# Fitting a nanobody to a phage major tail protein

On this phage major tail protein, the nanobody covers a patch of beta strands and adjoining loops, where valine, isoleucine, alanine and phenylalanine side chains sit among polar neighbors. Its CDR2 loop rests on this surface, while CDR3 runs alongside one strand, backbone to backbone.

Target sequence: MAEERSEITPATAIKVTPTSGTVEKGKTTTLTVSFEPESATDKTFRAVSADPSTGTIAVKDMVITVTGVKAGKVSIPVISGNGQFATVAEVTVTEAGAAG

Starting nanobody: QVQLQESGGGLVQPGGSLRLSCAASGFTFSNAFMSWVRQAPGEGREWVSYIIIRVGDTYYADSVKGRFTIARDNVKNTLYLLMDSLKSDDTAVYYCARRDLKPGKTYRINEADVWGQGTQVTVSS

In silico complex, binder last:
Amino acid sequence: MAEERSEITPATAIKVTPTSGTVEKGKTTTLTVSFEPESATDKTFRAVSADPSTGTIAVKDMVITVTGVKAGKVSIPVISGNGQFATVAEVTVTEAGAAG
Amino acid sequence: QVQLQESGGGLVQPGGSLRLSCAASGFTFSNAFMSWVRQAPGEGREWVSYIIIRVGDTYYADSVKGRFTIARDNVKNTLYLLMDSLKSDDTAVYYCARRDLKPGKTYRINEADVWGQGTQVTVSS
Repeated sequence: MAEERSEITPATAIKVTPTSGTVEKGKTTTLTVSFEPESATDKTFRAVSADPSTGTIAVKDMVITVTGVKAGKVSIPVISGNGQFATVAEVTVTEAGAAG
Repeated sequence: QVQLQESGGGLVQPGGSLRLSCAASGFTFSNAFMSWVRQAPGEGREWVSYIIIRVGDTYYADSVKGRFTIARDNVKNTLYLLMDSLKSDDTAVYYCARRDLKPGKTYRINEADVWGQGTQVTVSS
């Protein structure tokens, strides 16, 4: 029976960029997930909208797309796939017609 | 101020079950990122499970997945760890922990801002 787990380069951090941002109601913006070190073997992660009635998310590859639903602030926690690290971004959803 | 108090530990035979409770006070429970972390004698702290209280998102360490369930009661401000199919390797002090997540900060899940005092779980054959 072989156990081959020692070749893994463990992440020491998970990051999201930008850490804060804005999006107009009905529009989208993106957040990009990265790991330290960049050579980390497991780059899987989970992202969750802390309030989907304010903003929803969709994840593809290392990108989180946030859709504004209702004016307000929503936190987007991001957790590494191994559950060892977490970070969060905050997105402010603004009303349509950004002049106001 | 912020307080976490665990209970429900005890002595149990292999294959048995326990429910741990963590009563929380002094903060807004529904906004919390909370976890269970355990420490066996002579070992470092090992995270067991976390939950994002507001949305009920949960995750488990591989060593307990399928046997342990984290849950919360937002009315009682209480976090639970339901432990089934207990093994001798589960013997440890179990801590409830809270972390306040701030934008742009990176957190290790086995670290926390607030810890409970711990409750002993002993699985002996």

Every structure and binding effect described here is a computational prediction, with nothing measured. Residues are numbered sequentially along each chain, without an antibody numbering scheme. Each variant adds substitutions to the parent, the best nanobody so far.

Variant 1. Ile52Phe + Arg54Lys changes two CDR2 residues: Ile52 rests on target Pro77, and Arg54 grazes target Ala50. The predicted binding verdict is neutral, so the parent stays. Phe52 spreads across target Val48, Pro77 and Ile79, and Lys54 forms a salt bridge with target Asp51. Binder Pro103 loses its contact with target Val88, which may offset these additions.

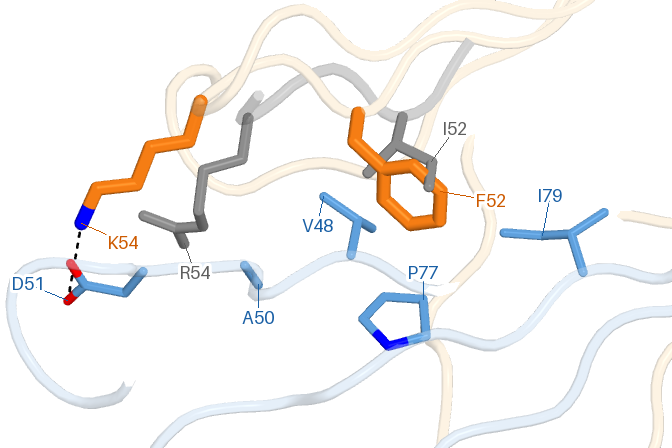
Ile52Phe + Arg54Lys near target Val48, Asp51, Pro77 and Ile79, with old side chains gray, new ones orange and target residues blue. These views use one predicted model apiece and draw its polar contacts as dashes; the text counts only contacts that most of the models share.

Variant 2. Arg54Lys + Tyr107Val replaces the arginine near target Ala50 and a CDR3 tyrosine whose backbone pairs with target Ala86. The modelled complex is likely no tighter or looser than the parent's, and neither substitution is kept. Lys54 again reaches target Asp51 and Val107 preserves the pairing, but binder Gly104 loses its backbone hydrogen bond to target Val88.

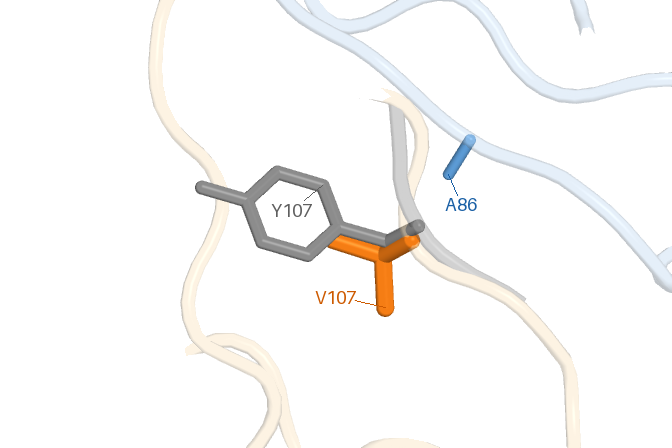
Tyr107Val beside target Ala86.

Variant 3. Pro103Leu + Thr106Glu alters CDR3, where Pro103 lies against target Val88, and Thr106 touches target Ala13 and Phe85 while hydrogen-bonding to the Ile14 backbone. The predicted outcome for target engagement is a loss, and the pair is dropped. Leu103 extends to target Ala89 and Glu90. Glu106 gains a salt bridge with target Lys15, but giving up the hydrogen bond and approaching the negatively charged target Glu36 may cost more.

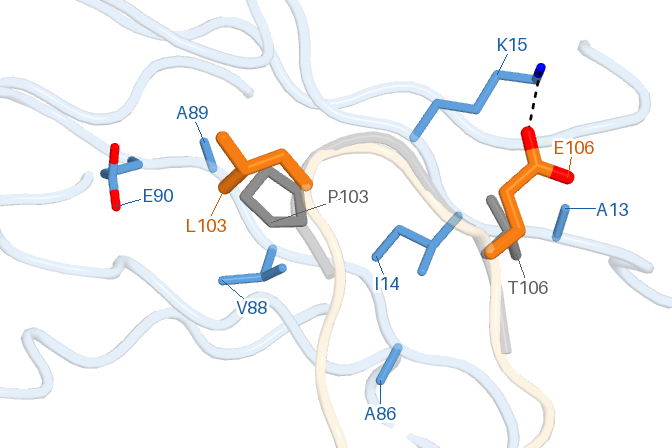
Pro103Leu + Thr106Glu with target Ala13, Ile14, Lys15, Val88 and Glu90.

Variant 4. Ile109Tyr + Ala112Pro comes later in CDR3. Ile109 touches target Gly83 and Gln84 and pairs with the latter's backbone, while Ala112 has no stable contact. Introduce these and what you get is a predicted decline in binding, so the parent stands. Tyr109 lies against target Ile79 and Gly83, without the backbone bond. The bulky ring, the rigid proline or both may displace the loop.

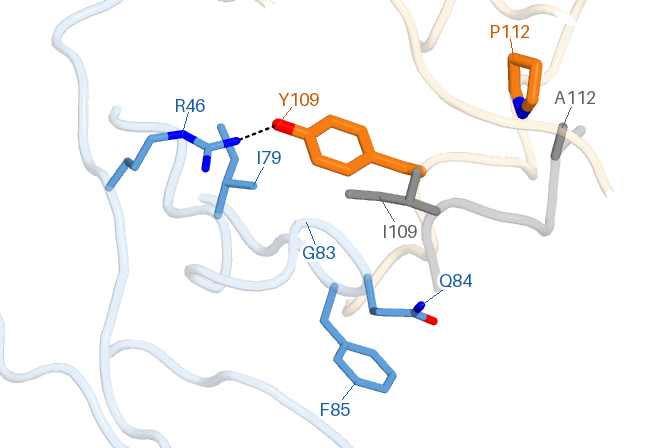
Ile109Tyr + Ala112Pro with target Ile79, Gly83 and Gln84.

Variant 5. Arg99Leu + Tyr107Val replaces a CDR3 arginine with no lasting target contact and the tyrosine paired with target Ala86. The computed effect on binding is positive, and this becomes the parent. Val107 adds packing against Ala86, and binder Leu101 settles onto target Ala86 and Thr87, although binder Gly104 loses its backbone bond. Leu99 stays off the target. Since Val107 also appears in neutral variant 2, Leu99 may help by reshaping the loop, but neither is tested alone.

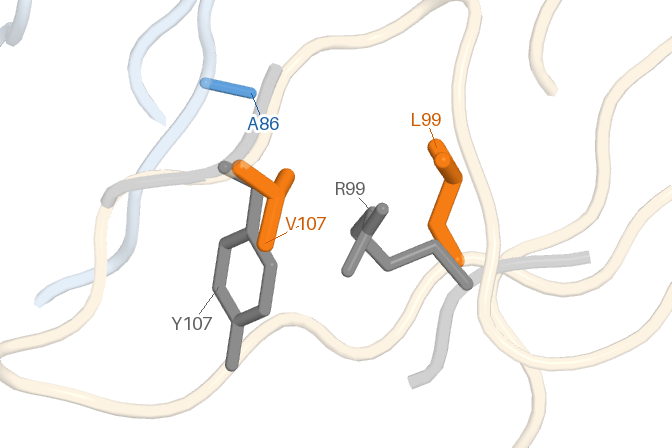
Arg99Leu + Tyr107Val with target Ala86.

Variant 6. Val55Arg + Ile109Thr swaps a CDR2 valine on target Ala50 and the isoleucine now touching target Ile79, Gly83, Gln84 and Ala86. The predicted verdict on binding is neutral, leaving the parent in place. Arg55 adds contact with target Pro52. Thr109 keeps the backbone pairing and adds hydrogen bonds to the target's Gly83 and Gln84 backbone, perhaps an even trade for lost hydrophobic contact.

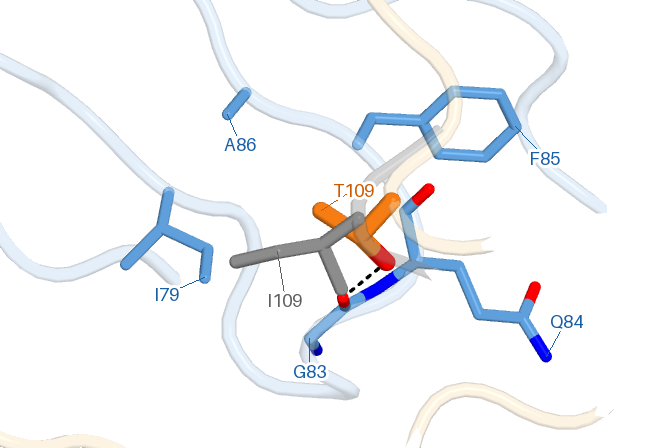
Ile109Thr among target Ile79, Gly83, Gln84, Phe85 and Ala86.

Variant 7. Asp57Thr + Tyr59Leu changes CDR2, where Asp57 leans on target Val48 and Tyr59 has no stable contact in this parent. The complex is expected to be about as tight as before, so the pair is set aside. Thr57 still touches Val48, and Leu59 meets target Val48 and Ile79. Added hydrophobic contact apparently does not guarantee a gain.

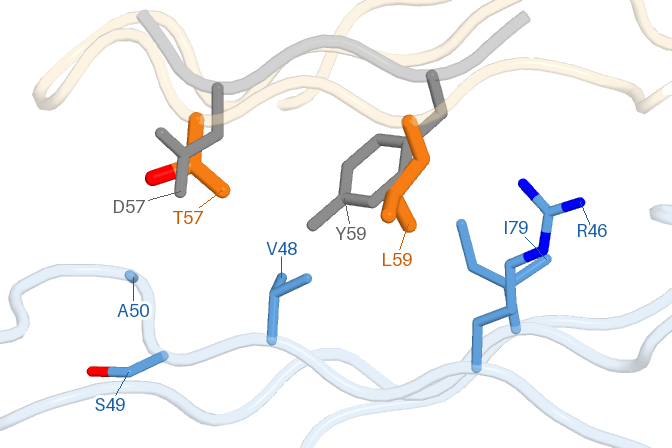
Asp57Thr + Tyr59Leu near target Arg46, Val48 and Ile79.

Variant 8. Val107Ile + Arg108Ser replaces CDR3 neighbors that lie against target Ala86 and Phe85, respectively. For engagement of the target, the computed outcome is a loss, and the parent stays. Ile107 keeps the valine's contacts, whereas Ser108 only brushes target Gln84 and Phe85. Arginine's long side chain can cover an aromatic ring, and serine is probably too short to do so.

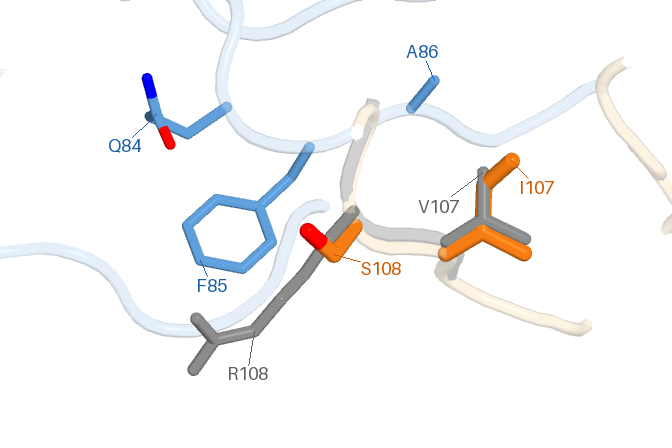
Val107Ile + Arg108Ser along target Gln84, Phe85 and Ala86.

Variant 9. Thr106Tyr + Val107Ser replaces the threonine bonded to target Ile14 and the valine on target Ala86. Make these substitutions and predicted binding declines, so neither is kept. Tyr106 touches target Ala13 and Lys15 but loses Phe85 and the Ile14 hydrogen bond. Ser107 retains only its backbone pairing. Together with variant 3, this suggests that binder position 106 suits a small hydrogen-bonding side chain.

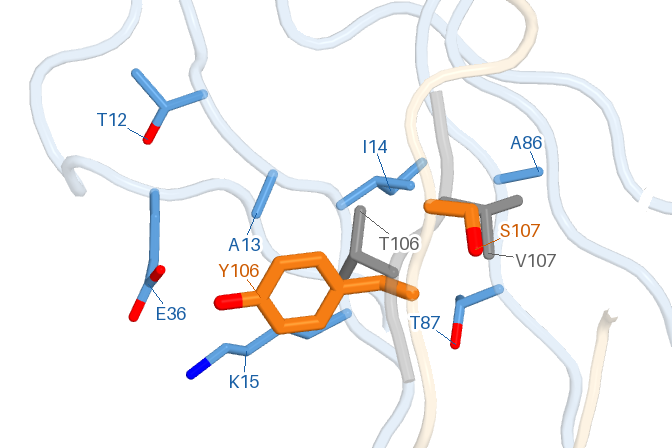
Thr106Tyr + Val107Ser with target Ala13, Ile14, Lys15 and Ala86.

Variant 10. Val107Thr + Ile109Tyr changes the residues that pair with and press against target Ala86 and Gln84. The predicted effect on binding is positive, making this the new parent. Both backbone bonds survive, unlike the Gln84 bond when Tyr109 accompanies Pro112 in variant 4. The new side chains touch less of the target, but binder Trp47 gains target Asn82 and Gly83, and binder Tyr50 hydrogen-bonds to the Gly83 backbone. The benefit may come from better seating against this target loop.

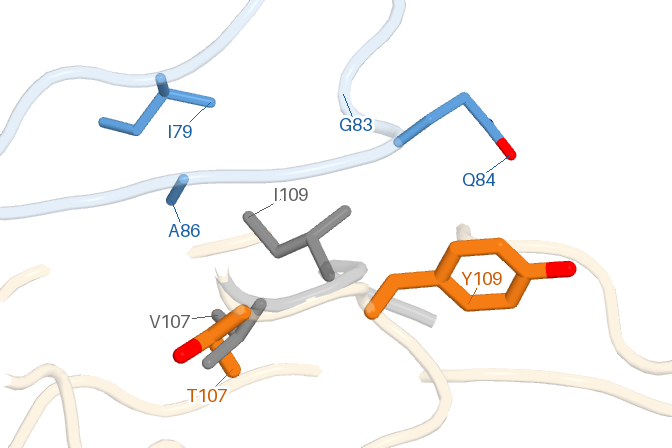
Val107Thr + Ile109Tyr with target Ile79, Gly83, Gln84 and Ala86.

Variant 11. Phe33Thr + Lys105Leu replaces a CDR1 ring resting on target Ile79 and a CDR3 lysine whose backbone bonds to target Thr87. Here the computed binding verdict is unfavorable, and the parent is retained. Leu105 preserves the bond, but Thr33 makes no lasting target contact. Uncovering the hydrophobic Ile79 is a plausible cost.

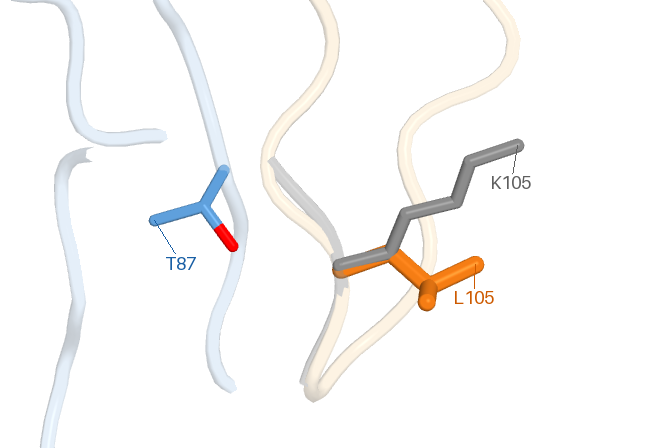
Lys105Leu beside target Thr87.

Variant 12. Val55Tyr + Pro103Asp replaces the valine on target Ala50 and Pro52 and the proline now against target Thr19, Val88 and Glu90. The complex is predicted to be far looser than the parent's, and the pair is dropped. The model finds no reliable placement, so new contacts cannot be read. Aspartate might be repelled by Glu90, or tyrosine might crowd its site.

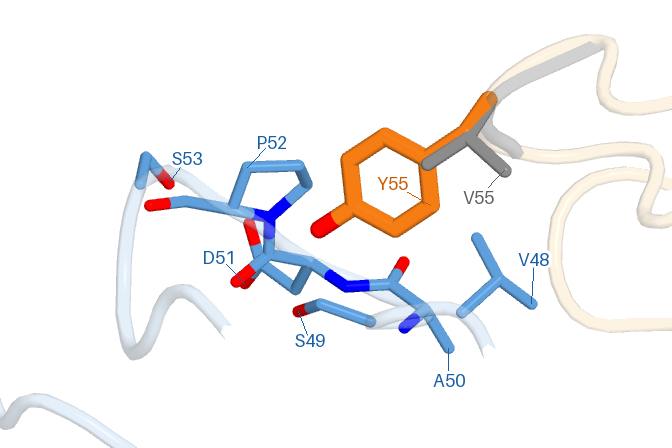
Val55Tyr, laid onto the parent's pose, near target Ala50, Asp51 and Pro52.

Variant 13. Pro103Asn + Thr107Phe changes that same proline and the threonine paired with target Ala86. The expected outcome for engagement is a large loss, so the parent stays. Phe107 keeps the pairing and touches Ala86, but Asn103 merely skims the proline's site, and binder Leu101 loses contact with Ala86. Losing proline's compact, rigid ring may unsettle CDR3, though phenylalanine's bulk could contribute.

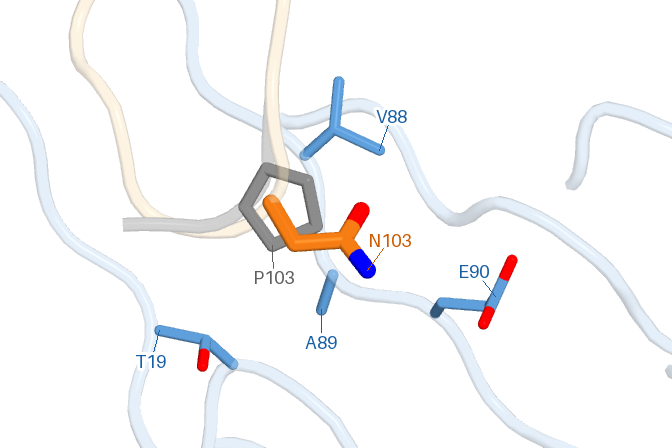
Pro103Asn near target Thr19, Val88, Ala89 and Glu90.

Variant 14. Thr107Gly + Tyr109Pro replaces the backbone partners of target Ala86 and Gln84. Introduce the pair and you get a steep decline in predicted binding, so it is discarded. Gly107 keeps its bond, while Pro109 touches Gln84 without pairing. Proline has no backbone NH to donate and glycine adds flexibility, so both probably undermine this strand-like stretch.

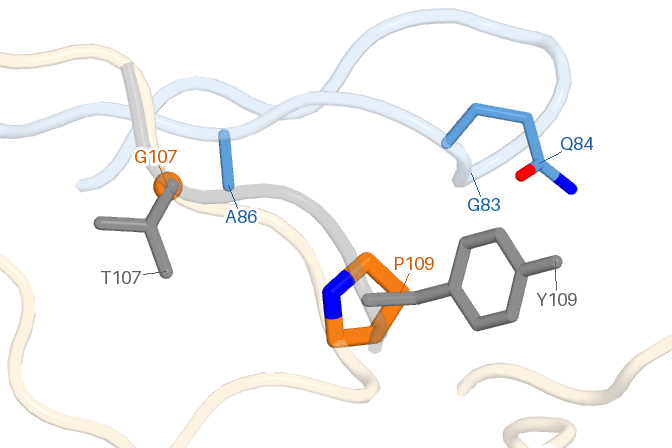
Thr107Gly + Tyr109Pro with target Gly83, Gln84 and Ala86.

Variant 15. Pro103Thr + Thr106Val changes the proline on target Thr19, Val88 and Glu90 and the threonine bonded to target Ile14. The modelled effect on binding is strongly negative, and the parent stands. Thr103 touches only Thr19. Val106 matches threonine's shape and still meets target Ala13 and Phe85, but has no hydroxyl for the hydrogen bond. Either loss could explain the result.

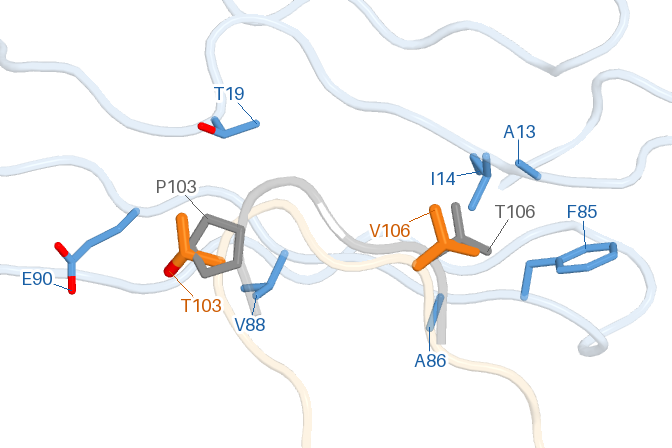
Pro103Thr + Thr106Val with target Ala13, Ile14, Thr19, Phe85 and Val88.

Variant 16. Tyr50Val + Arg108Gln replaces a CDR2 tyrosine that covers target Ile79 and bonds to Gly83, along with the arginine on target Phe85. The predicted binding verdict is strongly unfavorable, and neither is carried forward. Val50 has no stable target contact, Gln108 only grazes target Gln84 and Phe85, and binder Trp47 loses target Asn82. The shorter side chains seem unable to span the gap.

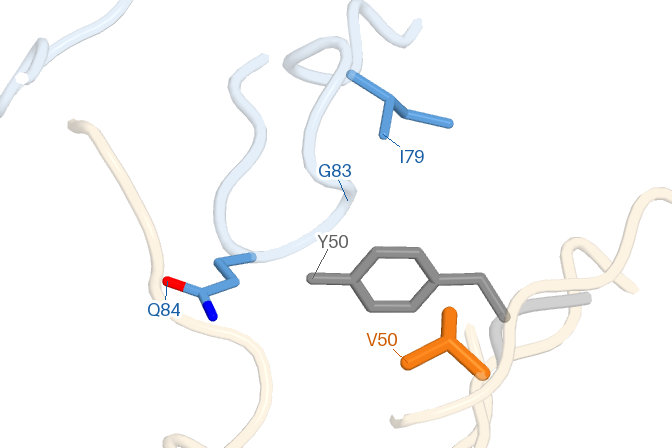
Tyr50Val near target Ile79, Gly83 and Gln84.

Variant 17. Arg108Trp + Tyr109Arg changes the residues against target Phe85 and Gln84. The modelled complex is likely as tight as with the parent, which stays. Trp108 covers target Thr12, Gln84 and Phe85, and Arg109 preserves the backbone pairing, while contacts elsewhere come and go. A large ring can apparently stand in for arginine over Phe85.

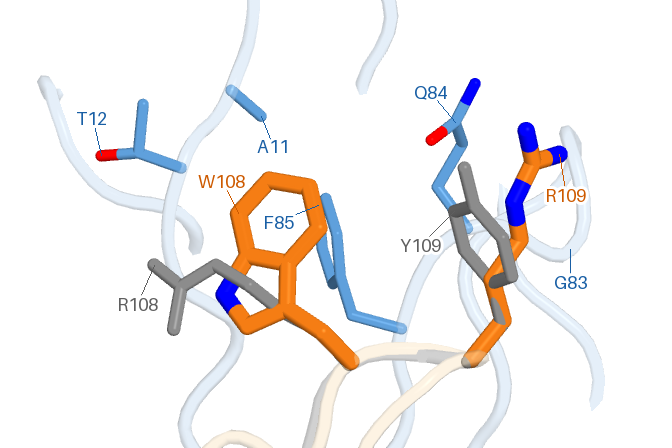
Arg108Trp + Tyr109Arg with target Thr12, Gln84 and Phe85.

Variant 18. Ile52Phe + Arg54Pro alters CDR2, where Ile52 now touches target Val48 and Pro77, and Arg54 touches target Asp51. The predicted outcome for engagement is an improvement, and both are kept. Phe52 adds target Ala50 to the isoleucine's contacts, while Pro54 hardly meets the target. Because Phe52 with Lys54 is neutral in variant 1, proline may shape the loop to suit the ring, though the parent also differs.

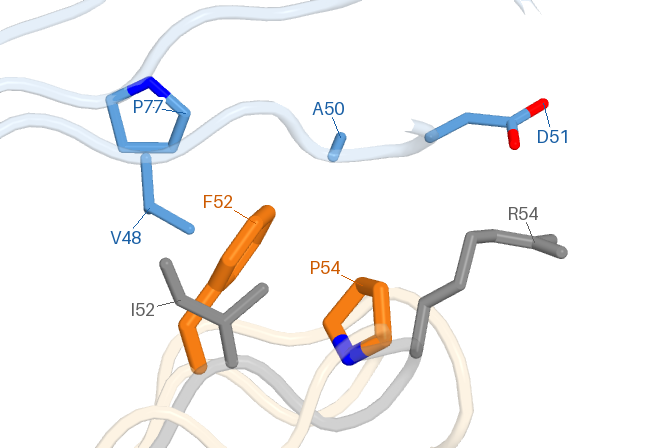
Ile52Phe + Arg54Pro near target Val48, Ala50, Asp51 and Pro77.

Variant 18 is the best design overall, with predicted binding far better than the starting nanobody's. Relative to the start, it carries Ile52Phe + Arg54Pro + Arg99Leu + Tyr107Thr + Ile109Tyr.

Final nanobody: QVQLQESGGGLVQPGGSLRLSCAASGFTFSNAFMSWVRQAPGEGREWVSYIFIPVGDTYYADSVKGRFTIARDNVKNTLYLLMDSLKSDDTAVYYCARLDLKPGKTTRYNEADVWGQGTQVTVSS

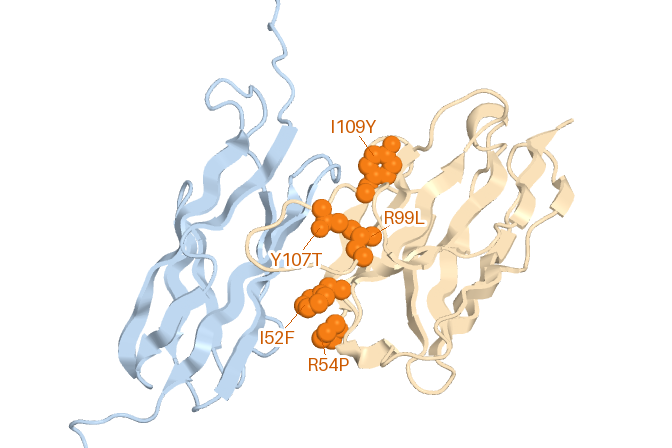
The final complex, with the target pale blue, the binder pale orange and side chains that differ from the start as orange spheres.

What does this target want from a binder? Every substitution comes with a partner, so preferences at single positions are inferences. The predictions favor a CDR3 whose backbone pairs with target Ala86 and Gln84 through binder positions 107 and 109. Several side chains serve there, with threonine and tyrosine in the best design. Around that pairing, they favor binder Pro103 against target Val88, the small hydroxyl-bearing Thr106 at target Ile14, and a long or broad side chain at 108, arginine or tryptophan, over target Phe85.

Across the neighboring surface, the predictions favor aromatic cover: binder Phe33 and Tyr50 on target Ile79, binder Phe52 on target Val48, Ala50 and Pro77, and the framework's Trp47 against target Asn82 and Gly83. Binder Pro54 and Leu99 accompany gains with little or no target contact, possibly by shaping their loops.

The predictions argue against shrinking binder positions 33, 50 or 108, replacing Pro103 or Thr106, and putting glycine with proline into the paired stretch of CDR3. No variant that gains a salt bridge improves predicted binding, so they favor protecting close packing and hydrogen bonds to the target's backbone before adding charge pairs.